The target is a TonB C-terminal domain-containing protein from an unclassified Sphingobium, and the sequence may be just one domain of it. The binder, a 115-residue nanobody, meets a site of strands and loops that mixes hydrophobic and charged side chains. All structures and binding effects here are computed, not measured.

Target: MMKSKAIALSLWCCIFAGTAQAQQSVMDDYPPQALRDGREGTTEFRLLISTLGGVDDCIITASSGHDDLDEATCNRLKRRARFTPAKDAQGTPIPDTYSGHFTWRIAR

Starting nanobody: EVQLVESGGGLVQTGDSLRLSCAASGSLFSDDIMAWFRQAPGKQRELVARVLLNGSPYYADFAKVRFTISRDTAKQTVYLQMSSLRPEDTAVYYCAVFGRRPTYWGQGTQVTVSS

Predicted complex (target, then binder):
């Protein structure tokens, strides 16, 4: 088995979920120029997940239409996202990928 | 189905250069990522560099100055040019393709750098 997985759901979901803490961290990460301009959008991405469960690289697979939001998505994921590492048949952690999306919305 | 064949490894001395090659058989998609990883004895496999179809590279910090990744799309081949090699670069180097599914790994090529 050569897949990186979030542990069942918990760590990954907590980092990206719509909890009050997650919503505050999104506003903290919002690019200031985009926030002032009222710009929103969804970035699609693919992550390279290390054997330690961190993000080694973030590749934009579909732009939000705004370079600063795309850059902010990857910076946020590299800093905050954590995964359960994939393991090989011997139980040894091995690198893998994760594909997803992140939506920047301005809170009222 | 993708199969990866690495070549170019060997025994070299500190300061030498080596060029690793990895050819992919089968069809790759435009969003497939070709990469080099390495695994030293007793350590976990770590990213060295990856390259996108358009040639856009990314390097681990230890590789940024001394290593260059490139690909030849027509030959479906990825290269790793390693310069100024050091004993700590001794490892099995693995080629990988991170596709939609599954991830494909080569069998690895040994690089040994003597002092």
């Amino acid at each position: 088995m050569m897949k990186s997985k979030a542990i069942a759901l918990s760590l990954w979901c907590c980092i990206f979920a719509g909890t009050a803490q997650a919503q505050q961290s999104v506003m903290d990460d919002y690019p200031p120029q985009a926030l002032r301009d009222g710009r929103e959008g969804t970035t699609e991405f693919r992550l390279l997940i290390s054997t330690l469960g961190g993000v080694d690289d973030c590749i934009i697979t579909a732009s939000s239409g705004h370079d600063d939001l795309d850059e902010a998505t990857c910076n946020r994921l590299k800093r905050r996202a954590r995964f359960t590492p994939a393991k090989d048949a011997q139980g040894t952690p091995i690198p893998d990928t994760y594909s997803g999306h992140f939506t920047w919305r301005i809170a009222r | 189905e993708v199969q990866l064949v690495e070549s170019g490894g060997g025994l070299v001395q500190t300061g030498d250069s080596l060029r690793l090659s990895c050819a992919a058989s089968g069809s790759l998609f435009s969003d497939d990522i070709m990469a080099w990883f390495r695994q030293a004895p007793g350590k976990q496999r770590e990213l060295v560099a990856r390259v996108l179809l358009n040639g856009s590279p990314y390097y681990a910090d230890f590789a940024k100055v001394r290593f260059t990744i490139s690909r030849d799309t027509a030959k479906q081949t990825v290269y790793l040019q390693m310069s100024s090699l050091r004993p700590e670069d001794t490892a099995v180097y693995y080629c990988a393709v991170f596709g939609r599914r599954p991830t494909y790994w080569g069998q690895g090529t040994q690089v040994t750098v003597s002092s």

Numbering runs sequentially along each chain, not by an antibody scheme. Replacements are always in the binder, and each step is compared with the working design, the best so far.

## Step 1: Ile33Val/Arg50Tyr

Binder Ile33 rests on target Ile59, and binder Arg50 forms a salt bridge with target Asp57. What does Ile33Val/Arg50Tyr do to binding? Predicted binding suffers badly. No reliable pose emerges, so the cause is uncertain, though tyrosine cannot supply arginine's charge.

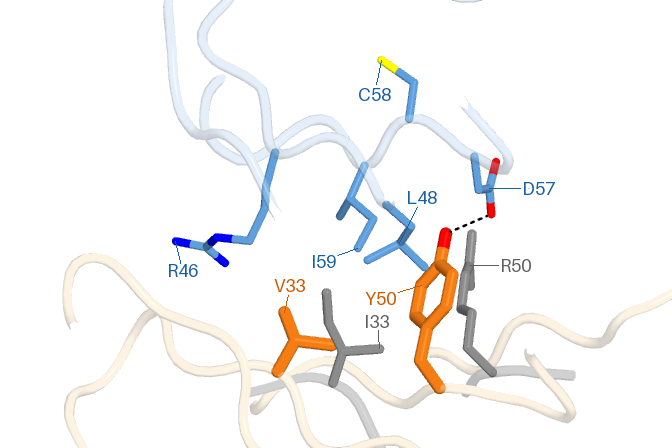
Ile33Val/Arg50Tyr near target Arg46, Asp57 and Ile59, with old side chains gray, new ones orange and target residues blue. Each close-up shows one of several predicted models, with close polar atoms joined by dashes; some don't hold up in repeat predictions, and the text doesn't count them.

## Step 2: Leu52Pro/Arg101Ser

Binder Leu52 also leans on target Ile59, while binder Arg101 has no stable partner. Is Leu52Pro/Arg101Ser a poorer binder? Yes, much poorer in the prediction. The complex cannot be modelled with confidence; proline may distort CDR2.

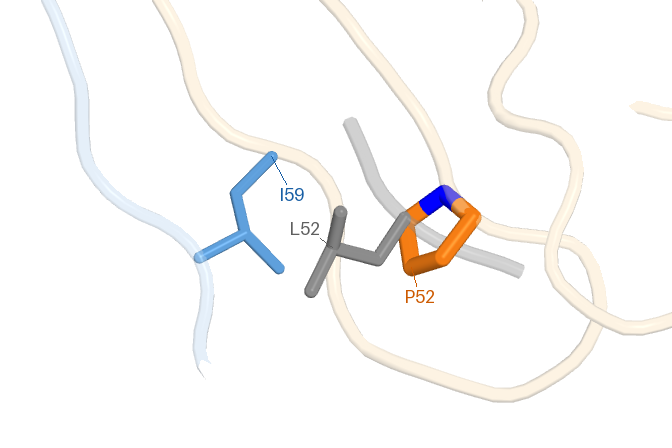
Leu52Pro beside target Ile59.

## Step 3: Arg50Tyr/Phe98Leu

Binder Arg50 pairs with target Asp57, and binder Phe98 lies against target Leu48 and Thr97. How would binding shift with Arg50Tyr/Phe98Leu? It is predicted to weaken sharply. The binder moves: its Tyr50 meets target Leu48, its Leu98 only grazes target Pro95, and its Ile33 leaves target Ile59. Two anchors seem to go at once.

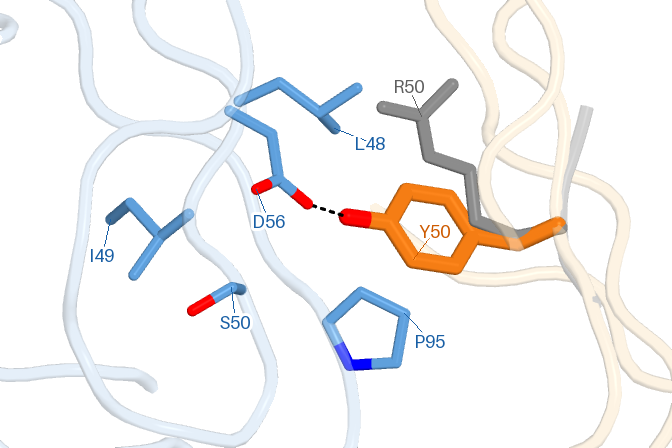
Arg50Tyr near target Leu48 and Asp56, with the old binder laid onto the new pose.

## Step 4: Tyr58Phe/Arg101Gly

Binder Tyr58 hydrogen-bonds to the backbone of target Asp56 and lies on target Asp57; binder Arg101 holds nothing steadily. Is binding lost with Tyr58Phe/Arg101Gly? No, the model shows a gain, and this becomes the working design. Binder Phe58 stays on target Asp57, and binder Gly101 brushes target Lys3. The hydroxyl appears dispensable, but neither replacement can be credited alone.

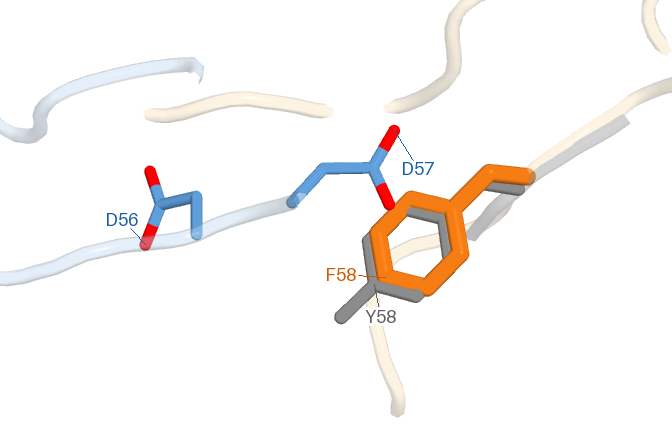
Tyr58Phe beside target Asp56 and Asp57.

## Step 5: Thr103Asn

Binder Thr103 hydrogen-bonds to target Asp96. Is binding tighter, looser or the same with Thr103Asn? Tighter, by prediction, so it carries forward. Binder Asn103 keeps the bond, and binder Phe58 now also touches target Asp56. The longer amide may meet the acid at a better angle.

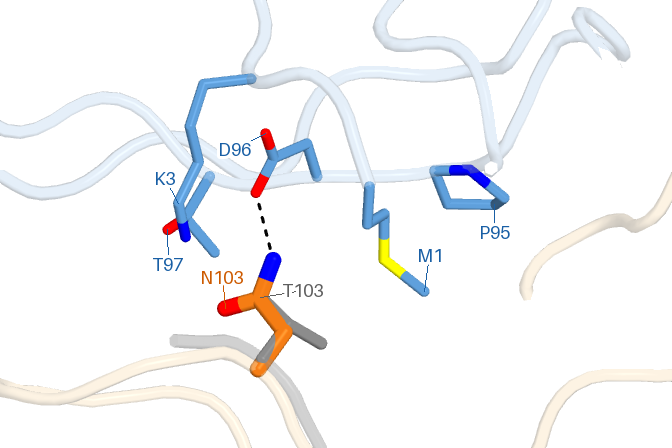
Thr103Asn near target Lys3, Pro95, Asp96 and Thr97.

## Step 6: Arg50Lys/Arg100Ser

Binder Arg50 now touches target Leu48 as well as Asp57, and binder Arg100 skims target Arg46. Does Arg50Lys/Arg100Ser bring gain, loss or no change? A large computed loss, with no trustworthy pose. Lysine keeps the charge, so arginine's reach and flat, hydrogen-bonding tip may matter too, although Ser100 could contribute.

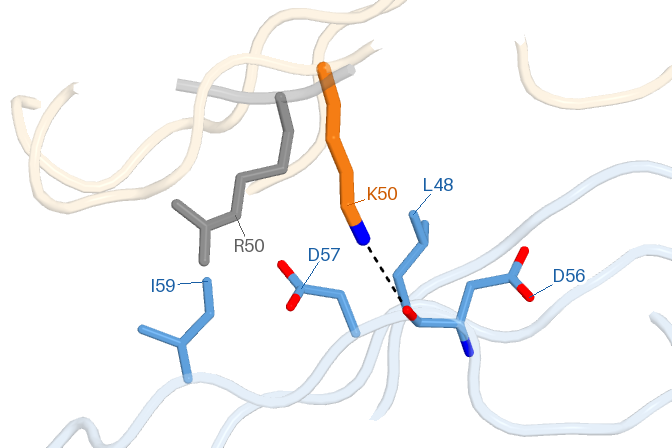
Arg50Lys near target Leu48, Asp57 and Ile59.

## Step 7: Arg50Met/Phe58Tyr

Binder Arg50 and Phe58 both contact target Asp57. What is the effect of Arg50Met/Phe58Tyr? Modelled binding suffers severely, and the placement is unreliable. The starting design already accommodated Tyr58, so suspicion falls on the uncharged methionine.

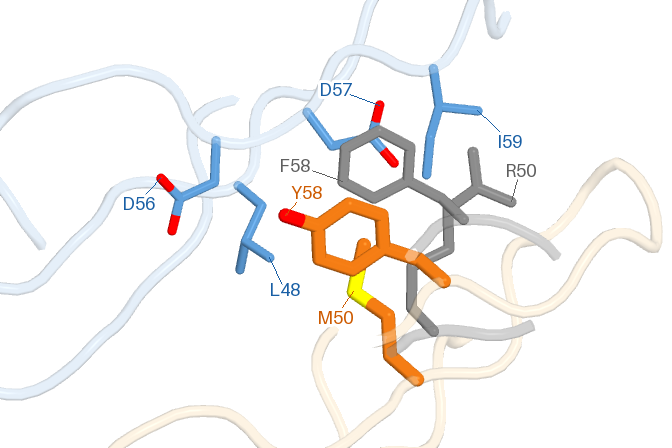
Arg50Met/Phe58Tyr near target Leu48, Asp56 and Asp57.

## Step 8: Arg50Asn/Gly99Glu

Binder Arg50 bridges to target Asp57, and binder Gly99 grazes target Arg46. Does Arg50Asn/Gly99Glu make a poorer binder? Yes, it is predicted to be far poorer. Binder Asn50 hydrogen-bonds to target Asp57, probably a weak substitute for a charge pair. Binder Glu99 hardly engages target Arg46, and binder Asp31 loses its salt bridge there.

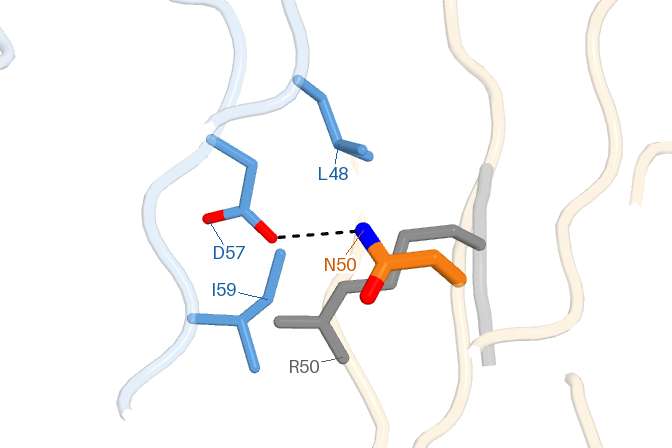
Arg50Asn near target Leu48, Asp57 and Ile59.

## Step 9: Ile33Glu/Arg50His

Binder Ile33 covers target Ile59, and binder Arg50 contacts target Leu48 and Asp57. How would binding respond to Ile33Glu/Arg50His? The model expects it to weaken. Binder Glu33 takes over Asp31's salt bridge to target Arg46, while binder His50 hydrogen-bonds to target Asp57 and touches target Ile59. One charge pair is merely swapped and another lost, which may explain the decline.

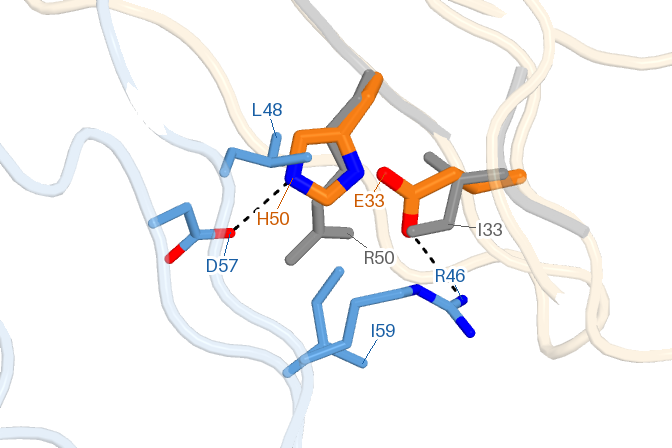
Ile33Glu/Arg50His near target Arg46, Asp57 and Ile59.

## Step 10: Leu52Tyr/Asn103Ser

Binder Leu52 sits on target Ile59, and binder Asn103 bonds to target Asp96. Is binding lost with Leu52Tyr/Asn103Ser? Yes, predicted binding declines steeply. Without a dependable pose, crowding by tyrosine or serine's short reach can only be guessed at.

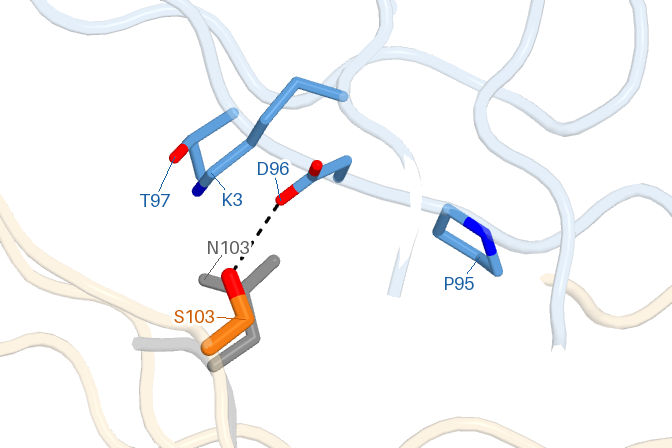
Asn103Ser near target Pro95, Asp96 and Thr97.

## Step 11: Phe98Ser/Arg100Ser

Binder Phe98 spans target Leu48 and Thr97, while binder Arg100 just reaches target Arg46. Tighter, looser or the same with Phe98Ser/Arg100Ser? Looser, the model says. Binder Ser98 hydrogen-bonds to target Thr97, which apparently does not repay the ring's lost packing. Binder Ser100 remains peripheral.

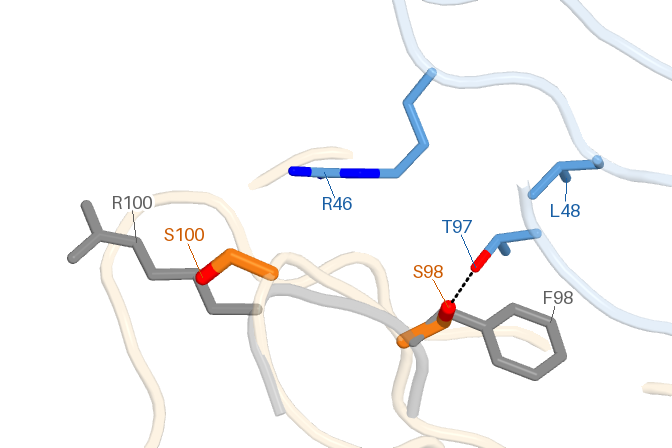
Phe98Ser/Arg100Ser near target Arg46, Leu48 and Thr97.

## Step 12: Arg50Thr/Phe58Lys

Binder Arg50 supplies the charge facing target Asp57, and binder Phe58 covers target Asp56 and Asp57. Gain, loss or no change from Arg50Thr/Phe58Lys? A heavy predicted loss. The pose shifts, with binder Thr50 hydrogen-bonding and binder Lys58 salt-bridging to target Asp57. But that lysine nears target Lys78, and binder Arg100 nears target Arg46. Repulsion and lost framework packing plausibly outweigh the relocated bridge.

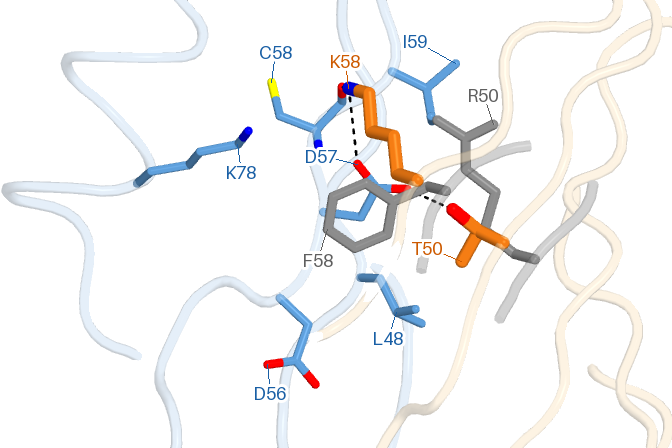
Arg50Thr/Phe58Lys near target Asp57, Cys58 and Lys78.

## Step 13: Phe58Asp

Binder Phe58 lies over target Asp56 and Asp57. How does Phe58Asp affect binding? Computed binding suffers greatly, and no convincing pose remains. This lone replacement removes the ring and adds an acid that those two aspartates probably repel.

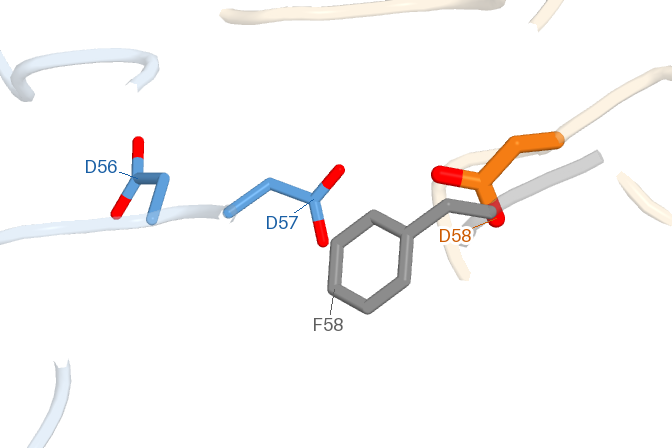
Phe58Asp beside target Asp56 and Asp57.

## Step 14: Phe58Tyr/Pro102Val

Binder Phe58 contacts the same target aspartates, and binder Pro102 brushes target Lys3. Is Phe58Tyr/Pro102Val a poorer binder? No, it is predicted to be about equivalent, and the working design stays. Binder Tyr58 regains the bond to target Asp56's backbone, while binder Val102 has no lasting contact. Target Arg46 trades binder Asp31's salt bridge for backbone bonds with binder Phe98 and Gly99. Either ring seems acceptable at 58.

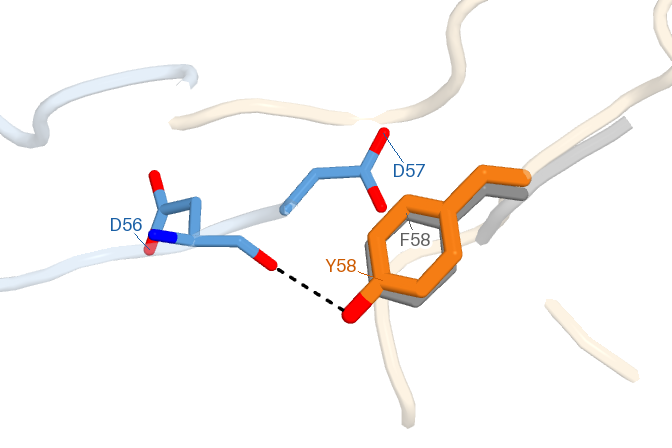
Phe58Tyr beside target Asp56 and Asp57.

## Step 15: Leu52Ser/Asn103Ile

Binder Leu52 touches target Ile59, and binder Asn103 hydrogen-bonds to target Asp96. Where would Leu52Ser/Asn103Ile take binding? It is expected to weaken greatly. Binder Ser52 loses contact, and binder Ile103 lies against target Asp96 and Thr97 without a hydrogen bond. Uncovering a hydrophobic patch and depriving an acid of its partner could both be costly.

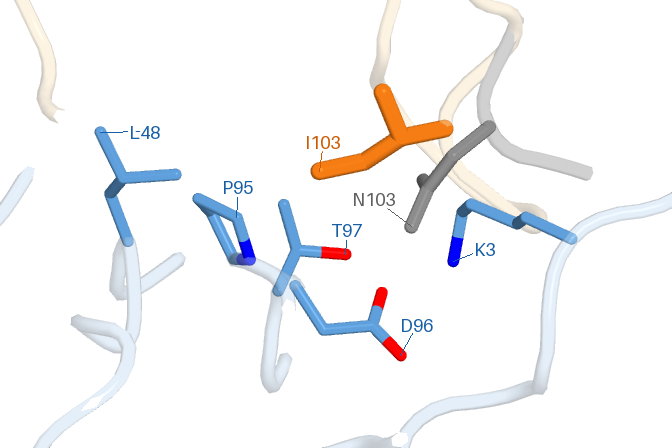
Asn103Ile near target Pro95, Asp96 and Thr97.

## Step 16: Arg50Ala/Phe58Ile

Binder Arg50 and Phe58 together engage target Leu48, Asp56 and Asp57. Is binding lost with Arg50Ala/Phe58Ile? Yes, it falls sharply in the model, which cannot place the binder securely. Removing both charge and ring probably leaves little to hold this patch.

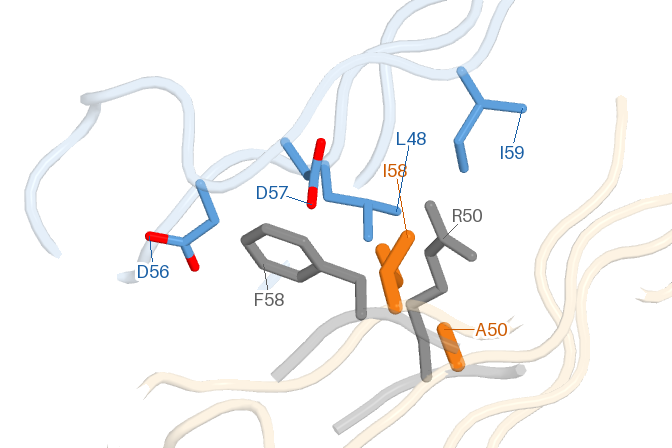
Arg50Ala/Phe58Ile near target Leu48, Asp56 and Asp57.

## Step 17: Asn103Gly

Binder Asn103 partners target Asp96. Does Asn103Gly leave binding tighter, looser or the same? Looser, as computed. Binder Gly103 holds no steady contact, although binder Phe98 now reaches target Asp96. As the only replacement, it suggests that the hydrogen bond matters, though added flexibility could also hurt.

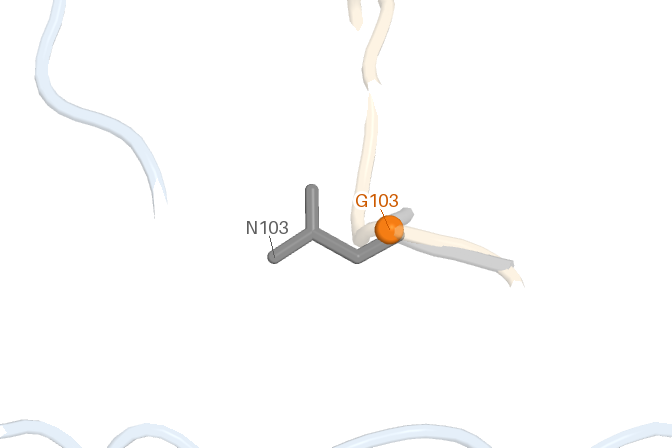
Asn103Gly, with the old binder laid onto the new pose.

## Step 18: Gly101Arg/Pro102Ser

Binder Gly101 has no regular partner, and binder Pro102 skims target Lys3. Gain, loss or no change from Gly101Arg/Pro102Ser? A predicted gain, making this the working design. Neither new side chain does much directly. However, binder Phe98 adds packing on target Pro95 and Asp96 and a backbone bond to target Arg46, which loses its bridge with binder Asp31. The pair may let CDR3 settle more closely.

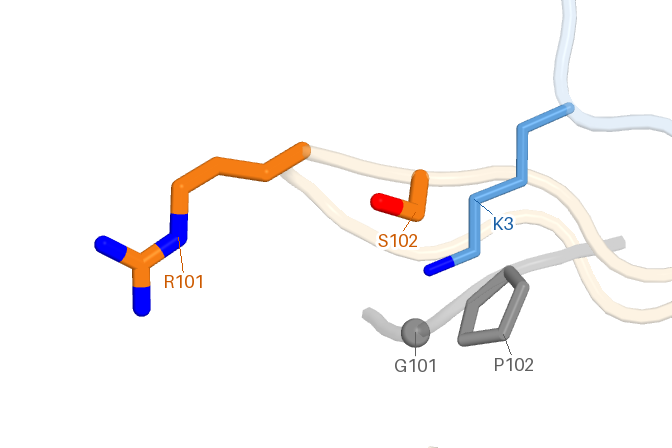
Gly101Arg/Pro102Ser near target Lys3.

## Step 19: Phe98Ser/Ser102Glu

Binder Phe98 now lies against target Leu48, Pro95, Asp96 and Thr97, and binder Ser102 grazes target Lys3. What does Phe98Ser/Ser102Glu do to binding? Predicted binding suffers. Binder Ser98 keeps only its backbone bond to target Arg46, and binder Glu102 touches target Lys3 without a salt bridge. Binder Asp31 regains its bridge, but the missing ring probably counts for more.

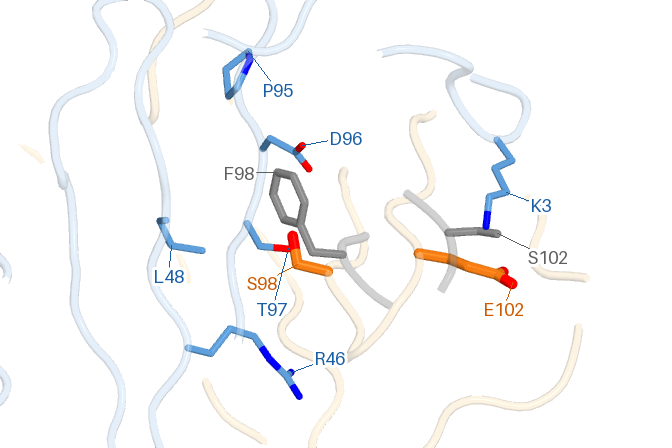
Phe98Ser/Ser102Glu near target Lys3, Arg46, Leu48 and Pro95.

## What this target wants

The best design comes from step 18 and carries Tyr58Phe/Pro102Ser/Thr103Asn, with Arg101 restored. Its interface is modelled confidently, and its predicted binding is far better than the starting nanobody's.

Final nanobody: EVQLVESGGGLVQTGDSLRLSCAASGSLFSDDIMAWFRQAPGKQRELVARVLLNGSPFYADFAKVRFTISRDTAKQTVYLQMSSLRPEDTAVYYCAVFGRRSNYWGQGTQVTVSS

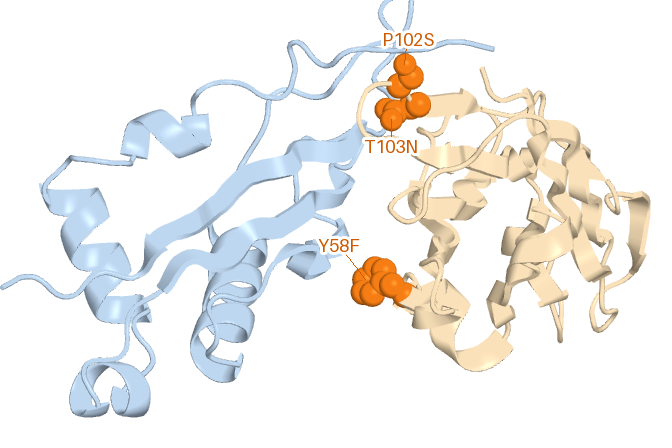
The final complex, with the target pale blue, the binder pale orange and side chains that differ from the start as orange spheres.

The predictions favor arginine at binder position 50, facing target Asp57. Every variant without it fares worse, though each also carries a second replacement. Beside it, they favor an aromatic ring at 58 over target Asp56 and Asp57, and hydrophobic Ile33 and Leu52 against target Ile59.

In CDR3, they favor Phe98 across target Leu48 and Pro95 to Thr97, and asparagine at 103 to hydrogen-bond with target Asp96. Positions 101 and 102 vary more freely and seem to act indirectly. Target Arg46 is held by the backbones of binder Asp31, Phe98 and Gly99, so a salt bridge there appears optional. Framework residues, never varied, complete the interface: binder Phe37 and Trp105 on target Pro95, Leu47 on target Leu48, and Gln44 on target Thr51.

The predictions argue against an acid at binder position 58, stripping the side chain from 103, and trading a salt bridge or a well-packed ring for a lone hydrogen bond.